Side-chain choices for a minibinder against a DjlA N-terminal domain protein

The site on this target, a co-chaperone DjlA N-terminal domain-containing protein, poses a mixed chemical problem. Its helices display leucine, valine, isoleucine and tyrosine among acidic side chains, and the adjoining loops add polar and basic groups. A binder has to cover the nonpolar surface while leaving the charged groups access to water or a suitable partner. The binder here is a helical minibinder of 66 residues.

Target sequence: MFGMFKKKTAAVKVELKKVENRDLMEAIVGGCLLVAAADGEIEKEETAKLDQLLRSNPRLSHYGNEITALITRFSEQLEAGFRVGRMNILREIEDIKNDPKEAEEVFVNMLTIAEADGEIEPEEQKVLEEVGRRLGLRIEDYL

Starting binder sequence: PELTPEQQLALRLKKILLAIFKRNGFTSEEFDRELEESKREADPGISVRIFFFQFFGRLFSIIAAR

Folding the sequences together gives this model.
């Protein structure tokens, strides 16, 4: 309890609002996976790194193992038929397209994943442009 | 002294996140304050990727609360 007043005051000044809309969480996970699988390959090492990054995000951390399960589900869909799995994930992303703040959060999560290793690869840029077209957002507006 | 790859990554991510914050009606000063607070709260030895993904989540919490 000692020091709680200062910690509590600091925490109150920065109120962390977690994602409550499950459709938004699913869109973020799906979009980031599309970037990670932009070359058409889904490797366990890449999905494990993505899982760690997404679960470390304080906006999403309360979902816990649900994020892991969703990455597995989307990965299985992509492995079963990449074009169909990609279209299913794009539909999940479009579920939130009418909320501009949610659409921006999805797009920027994807952009951050693509930027992680330097220049955005051509395949990643194509994924970002496809999602951007559906959400009404452009890479250029964030660079 | 030249920037390490990790420092270069940090600069790229900072630029993107600043742009997002400003597009949502916040100032550079507010961004710098939140960034410094996040640095103070971060675990010692945290990787640049994990730090900025946590910081990214913090920024969107602030945007969502507005």
């Amino acid at each position: 309890m000692f020091g709680m007043f200062k910690k509590k005051t600091a925490a109150v000044k920065v109120e962390l609002k977690k994602v409550e809309n499950r459709d938004l969480m699913e869109a973020i996970v799906g979009g980031c996976l599309l970037v990670a699988a932009a070359d058409g390959e889904i490797e366990k090492e890449e999905t494990a790194k993505l899982d760690q990054l997404l679960r470390s995000n304080p906006r999403l951390s309360h979902y816990g193992n649900e994020i892991t399960a969703l990455i597995t589900r989307f990965s299985e869909q992509l492995e079963a038929g990449f074009r169909v799995g990609r279209m299913n994930i794009l539909r999940e992303i479009e579920d939130i397209k009418n909320d501009p703040k949610e659409a921006e959060e999805v797009f920027v999560n994807m952009l951050t994943i693509a930027e992680a290793d330097g220049e955005i690869e051509p395949e990643e840029q194509k994924v970002l442009e496809e999602v951007g077209r559906r959400l009404g957002l452009r890479i250029e507006d964030y660079l | 002294p030249e920037l390490t790859p990790e420092q270069q990554l940090a600069l790229r991510l900072k630029k993107i996140l600043l742009a997002i914050f400003k597009r949502n009606g916040f100032t550079s000063e507010e961004f710098d304050r939140e960034l410094e607070e996040s640095k103070r709260e971060a675990d010692p030895g945290i990787s640049v990727r994990i730090f900025f993904f946590q910081f990214f989540g913090r920024l969107f919490s602030i945007i969502a609360a507005r």

All structures and outcomes here are computed rather than measured, with each effect resting on how a prediction rates the interface. Each step mutates the incumbent, meaning the best design so far, and is compared with it.

The first step, Arg23Trp, ranks lower than the starting design. In binder helix 1, Arg23 forms a salt bridge with target Glu104 and lies against target Tyr142. Tryptophan still reaches that tyrosine and also meets target Asp141, but it is uncharged. The lost ion pair is the likely cost, and arginine stays.

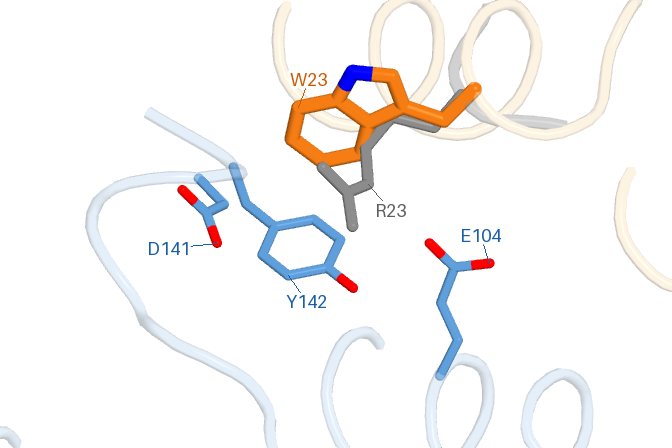
Arg23Trp is shown with the old side chain in gray, the new one in orange, and target Glu104, Asp141 and Tyr142 in blue. Throughout, dashed lines are the polar contacts of just the one model drawn; the text follows the consensus of the predictions, so the two can differ.

Arg49Lys/Ala64Gln, both in helix 3, leaves the ranking about level. Binder Arg49 touches target Leu53 and Ala116, hydrogen bonds to the latter's backbone and pairs with target Asp117. Lysine keeps the salt bridge and the Ala116 packing but gives up the rest. Binder Gln64, like the alanine before it, only grazes the target. Neither mutation is kept.

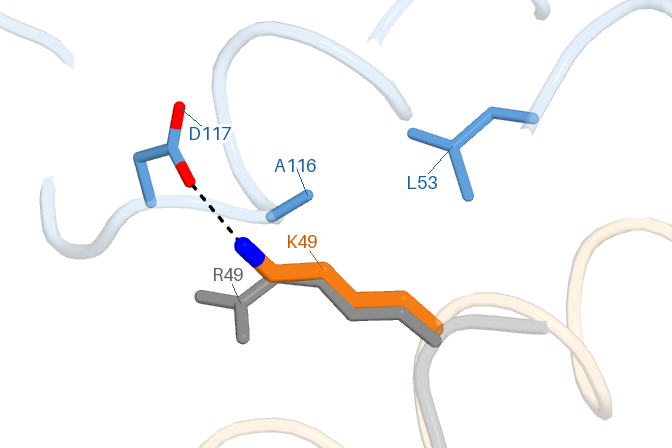
Arg49Lys is shown beside target Leu53, Ala116 and Asp117.

With Leu13Phe/Gly57Tyr, the modelled interaction gets weaker. In the incumbent, Leu13 of helix 1 brushes target Thr112 and Glu115, while Gly57 of helix 3 skims the target loop of Asn57, Pro58 and Arg59. The variant cannot be placed reliably, so its contacts offer no explanation, and the loss cannot be assigned to either ring. Both are dropped.

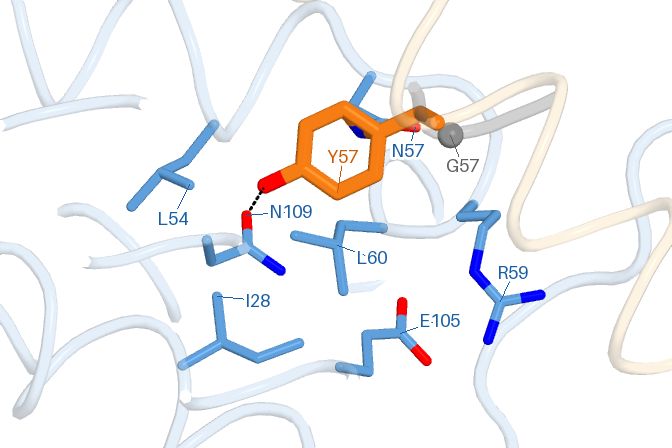
Gly57Tyr appears with target residues including Leu54, Asn57, Arg59 and Asn109.

Leu13Tyr/Ser61Glu makes no appreciable difference to predicted affinity. Binder Tyr13 rests on target Thr112 and hydrogen bonds to its backbone. In helix 3, Glu61 loses the serine's hydrogen bond to the backbone of target Lys17, but stays against target Leu16 and Lys17 and extends to Pro58 and Arg59. The pair is not adopted, though it shows that binder position 13 can accommodate a ring.

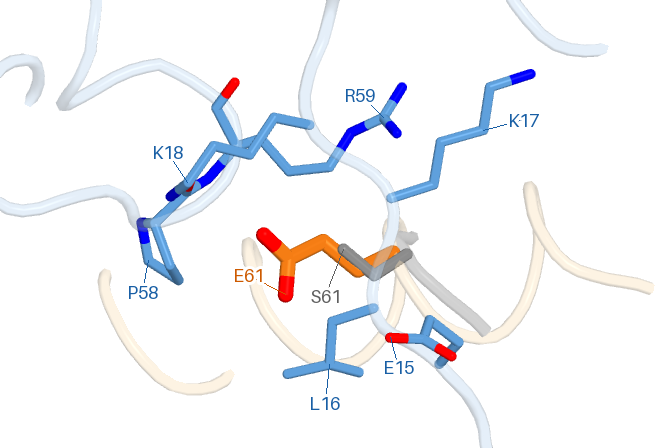
Ser61Glu is drawn near target Leu16, Lys17, Pro58 and Arg59.

Gly57Ser on its own gives a predicted loss. Where glycine hardly meets the loop, serine hydrogen bonds to target Asn57 and presses against target Arg59. Added contacts need not help: a side chain here may crowd the loop, or bury polar groups at a cost the hydrogen bond does not repay. Glycine remains.

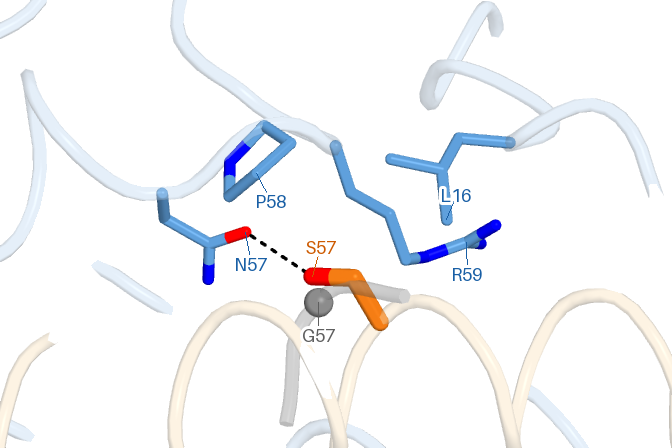
Gly57Ser is shown with target Leu16, Asn57, Pro58 and Arg59.

Ser61Asp ranks alongside the incumbent. Aspartate trades the serine's contacts with target Leu16 and Lys17 for a salt bridge with target Arg59. Elsewhere, binder Ile16 loses touch with target Leu143, and binder Phe60 with target Glu104. The new ion pair may simply offset these losses, and serine is retained.

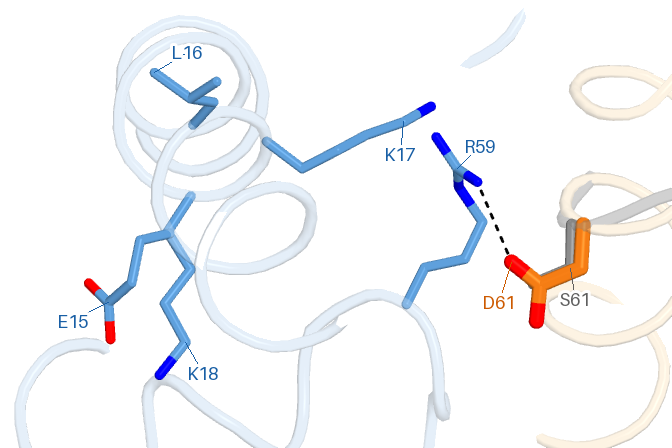
Ser61Asp appears near target Leu16, Lys17 and Arg59.

After Leu9Asn, the modelled interaction is about as strong as before. Leu9 in binder helix 1 sits on target Ala116, whereas asparagine hydrogen bonds to the backbone of target Glu115 and touches target Gly118. Binder Arg12 loses those same interactions, so this looks like one residue taking over a neighbour's job. The incumbent stands.

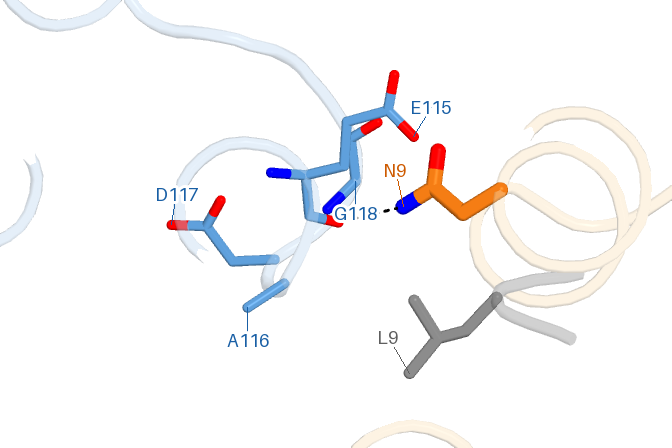
Leu9Asn is shown along the target stretch from Glu115 to Gly118.

Arg49Pro/Ala64Met produces a large predicted gain and becomes the incumbent. Proline gives up the arginine's salt bridge and backbone hydrogen bond, keeping only a glancing contact with target Leu53. At the far end of helix 3, methionine reaches target Lys101 and Glu102, which alanine does not. Its flexible nonpolar chain plausibly suits the aliphatic stems of those charged residues, while proline may constrain the early part of the helix favorably. The mutations arrive together, so neither can take the credit alone.

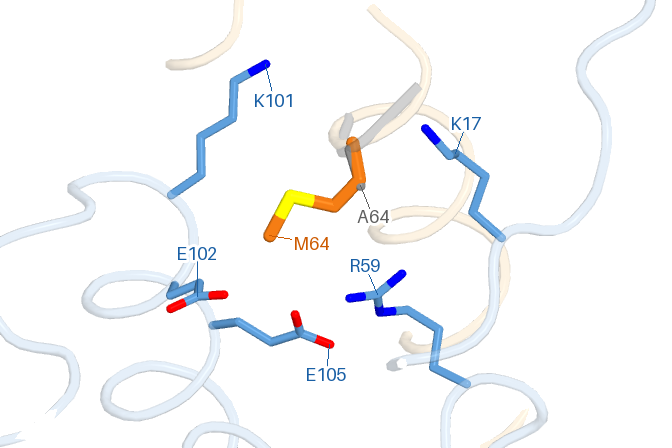
Ala64Met is drawn among target Lys17, Arg59, Lys101, Glu102 and Glu105.

On this new background, Leu13Ala decreases predicted affinity sharply. Binder Leu13 now lies against target Thr112 and Glu115, and alanine makes no lasting contact with either. Since tyrosine is tolerated here in an earlier pair, the position seems to need enough bulk to reach the target helix. Leucine stays.

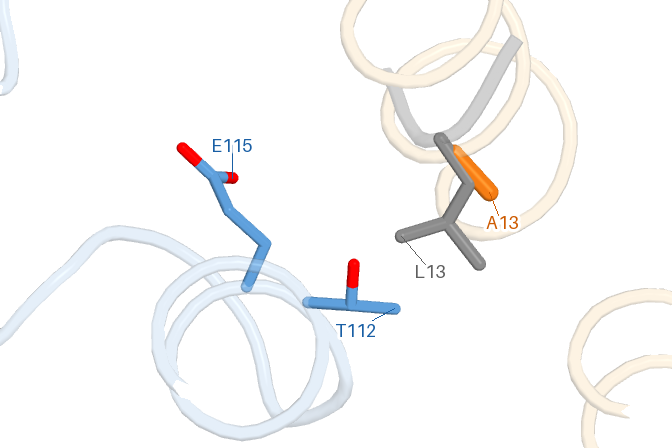
Leu13Ala is shown opposite target Thr112 and Glu115.

Leu9Met has little effect on the ranking. Methionine covers target Ala116 just as leucine does, which fits an exchange between nonpolar side chains of similar size. It is not carried forward.

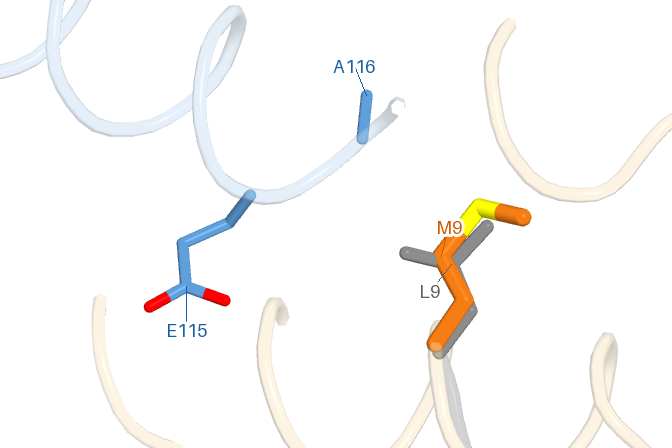
Leu9Met appears beside target Glu115 and Ala116.

With Phe56Leu, the modelled interaction gets much stronger, and the variant takes over as incumbent. In binder helix 3, Phe56 contacts target Val108 and Asn109, while leucine keeps only Asn109. However, binder Phe60 gains contact with target Val108 and Arg59, and binder Met64 with target Lys17. A reasonable reading is that the smaller side chain lets the rest of the helix settle more snugly.

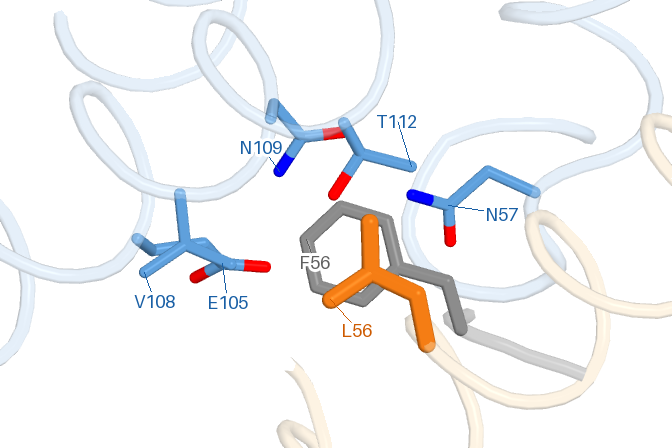
Phe56Leu is shown with target Asn57, Glu105, Val108, Asn109 and Thr112.

Leu9Phe/Gly57Gln ranks far lower and is discarded. Binder Phe9 keeps target Ala116 and adds Glu115, while binder Gln57 hydrogen bonds to target Asn57 and Asn109 and leans on Arg59. Meanwhile binder Arg12 loses its hydrogen bonds to the target backbone at Glu115 and Gly118. The serine result makes the glutamine a suspect, but the phenylalanine may also disturb helix 1.

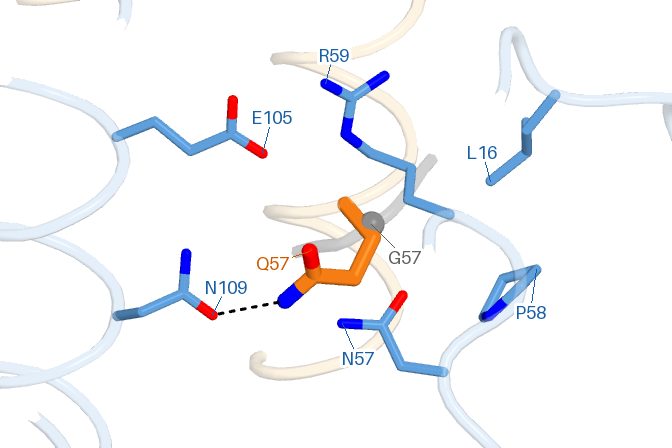
Gly57Gln is drawn with target residues including Asn57, Pro58, Arg59 and Asn109.

Met64Leu leaves predicted affinity essentially unchanged. By now binder Met64 spans target Lys17, Arg59, Lys101, Glu102 and Glu105, and leucine retains only Lys101. New contacts elsewhere, including a hydrogen bond from binder Asn24 to that lysine, may compensate, or the methionine's wider reach may be worth little. Methionine stays in place.

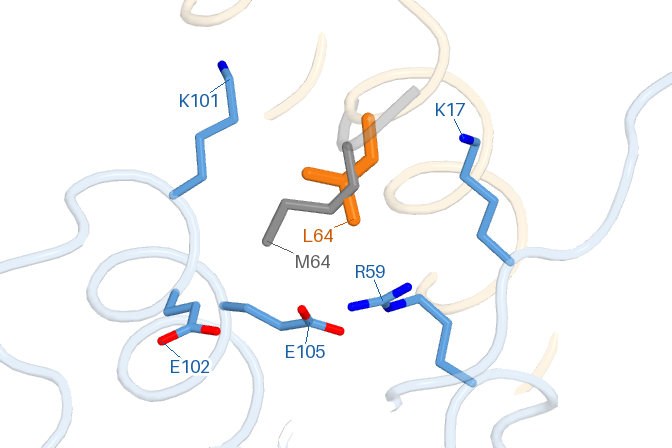
Met64Leu is shown among target Lys17, Arg59, Lys101, Glu102 and Glu105.

Leu11Ala comes out about even with the incumbent. Neither side chain at this helix 1 position engages the target consistently, which probably explains the indifference. The mutation is not kept.

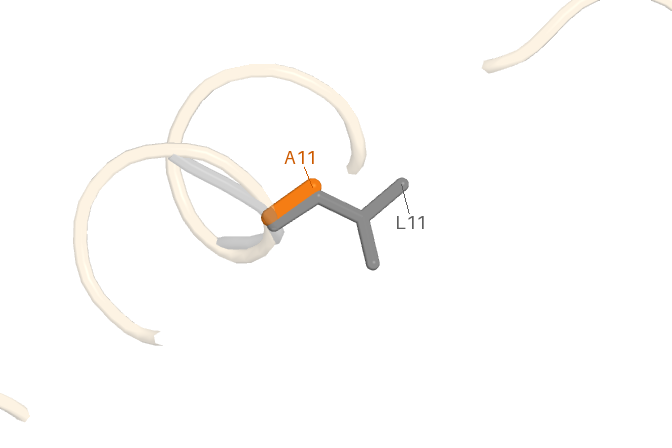
Leu11Ala is shown with no target residue near enough to draw.

For Phe53Tyr, the ranking again holds steady. Phe53 in binder helix 3 lies against target Leu53, Thr112 and Ile113. Tyrosine leaves the threonine, adds target Leu54 and hydrogen bonds to target Asn57 and Asn109. Those bonds may only repay the cost of taking its hydroxyl out of water, and phenylalanine is retained.

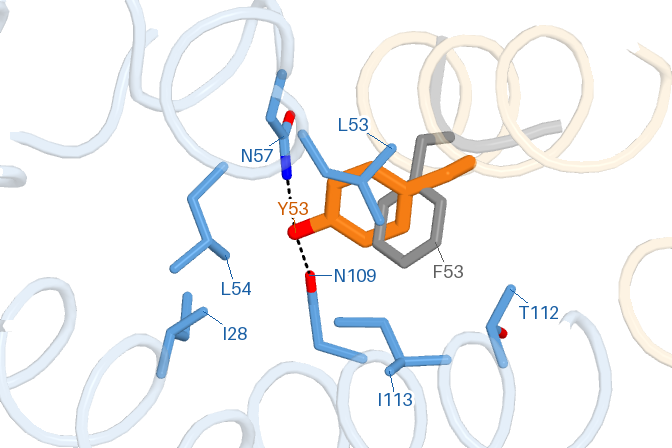
Phe53Tyr appears with target Leu53, Leu54, Asn57, Asn109, Thr112 and Ile113.

Ile50Glu/Gly57Asp, both in helix 3, brings a large predicted loss. Binder position 50 shifts its contact from target Gln52 to Leu53. Binder Asp57 hydrogen bonds to target Asn57 and the backbone of target Arg59, but places its negative charge near target Glu105. Repulsion and crowding at the loop are both plausible, although the glutamate's share cannot be separated. Neither mutation goes forward.

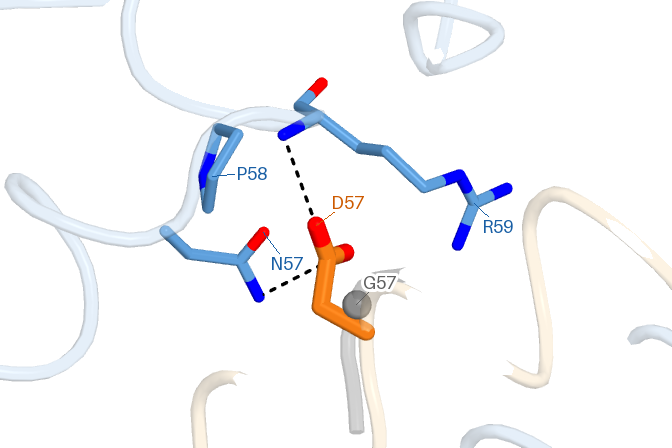
Gly57Asp is shown beside target Asn57, Pro58 and Arg59.

Ile20Ala increases predicted affinity and joins the incumbent. In binder helix 1, Ile20 touches target Val108 and Tyr142, and alanine keeps only the tyrosine. Binder Leu56 now gains target Val108 and Thr112, although binder Phe60 loses target Arg59. Removing the branched side chain may leave room for helix 3 to fit against the valine.

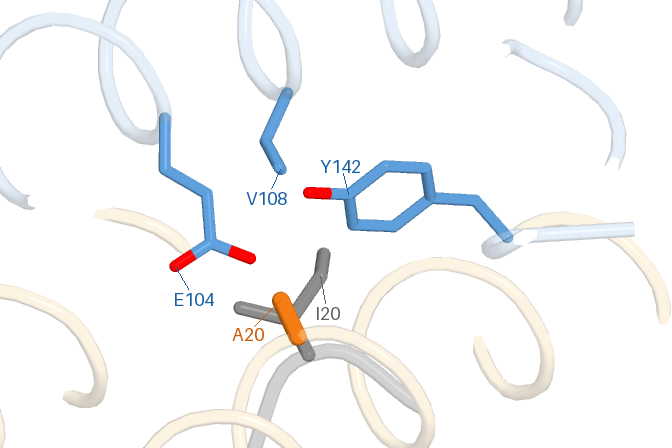
Ile20Ala is drawn with target Glu104, Val108 and Tyr142.

Glu41Lys/Phe53Ser ranks about the same as the incumbent. In binder helix 2, lysine loses the glutamate's contact with target Lys13. Binder Ser53 no longer reaches target Thr112 or Ile113, but stays against target Leu53 and hydrogen bonds to its backbone. The contacts do not readily explain why losing a whole ring costs so little here. The pair is not adopted.

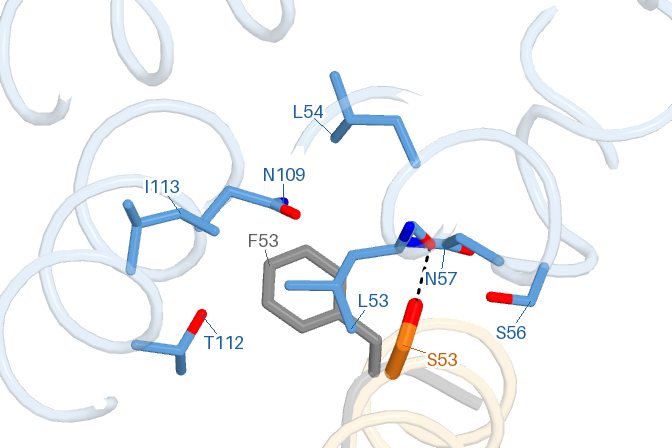
Phe53Ser is shown with target residues including Leu53, Ser56, Thr112 and Ile113.

The best design overall carries Ile20Ala/Arg49Pro/Phe56Leu/Ala64Met. It ranks far higher than the start, and its interface is predicted with confidence.

Final binder sequence: PELTPEQQLALRLKKILLAAFKRNGFTSEEFDRELEESKREADPGISVPIFFFQFLGRLFSIIMAR

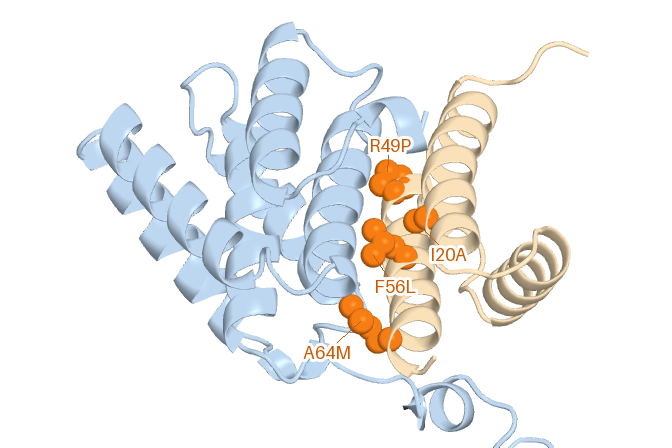
The whole final complex is shown with the target in pale blue, the binder in pale orange, and the side chains that differ from the start as orange spheres.

The predictions favor a binder that lays helices 1 and 3 across the target surface around Val108 and Thr112, using nonpolar side chains of well-matched size. On binder helix 1, position 13 needs bulk such as leucine, Ile16 covers target Leu111 and Leu143, and alanine is preferred to isoleucine at position 20, at least alongside binder Leu56. Positive charges flank this patch, with binder Arg12 pairing with target Glu115 and binder Arg23 with target Glu104 and Asp141.

On binder helix 3, the favored arrangement is leucine rather than phenylalanine at 56, glycine at 57, and proline at 49 together with methionine or leucine at 64, while Phe60 rests on target Val108. Binder positions 9, 53 and 61 touch the target but accept quite different side chains. The predictions argue against shortening binder Leu13 to alanine, trading the charge of binder Arg23 for a ring, or adding a side chain at binder position 57, where every variant tried, alone or paired, ranks lower even when it makes new hydrogen bonds.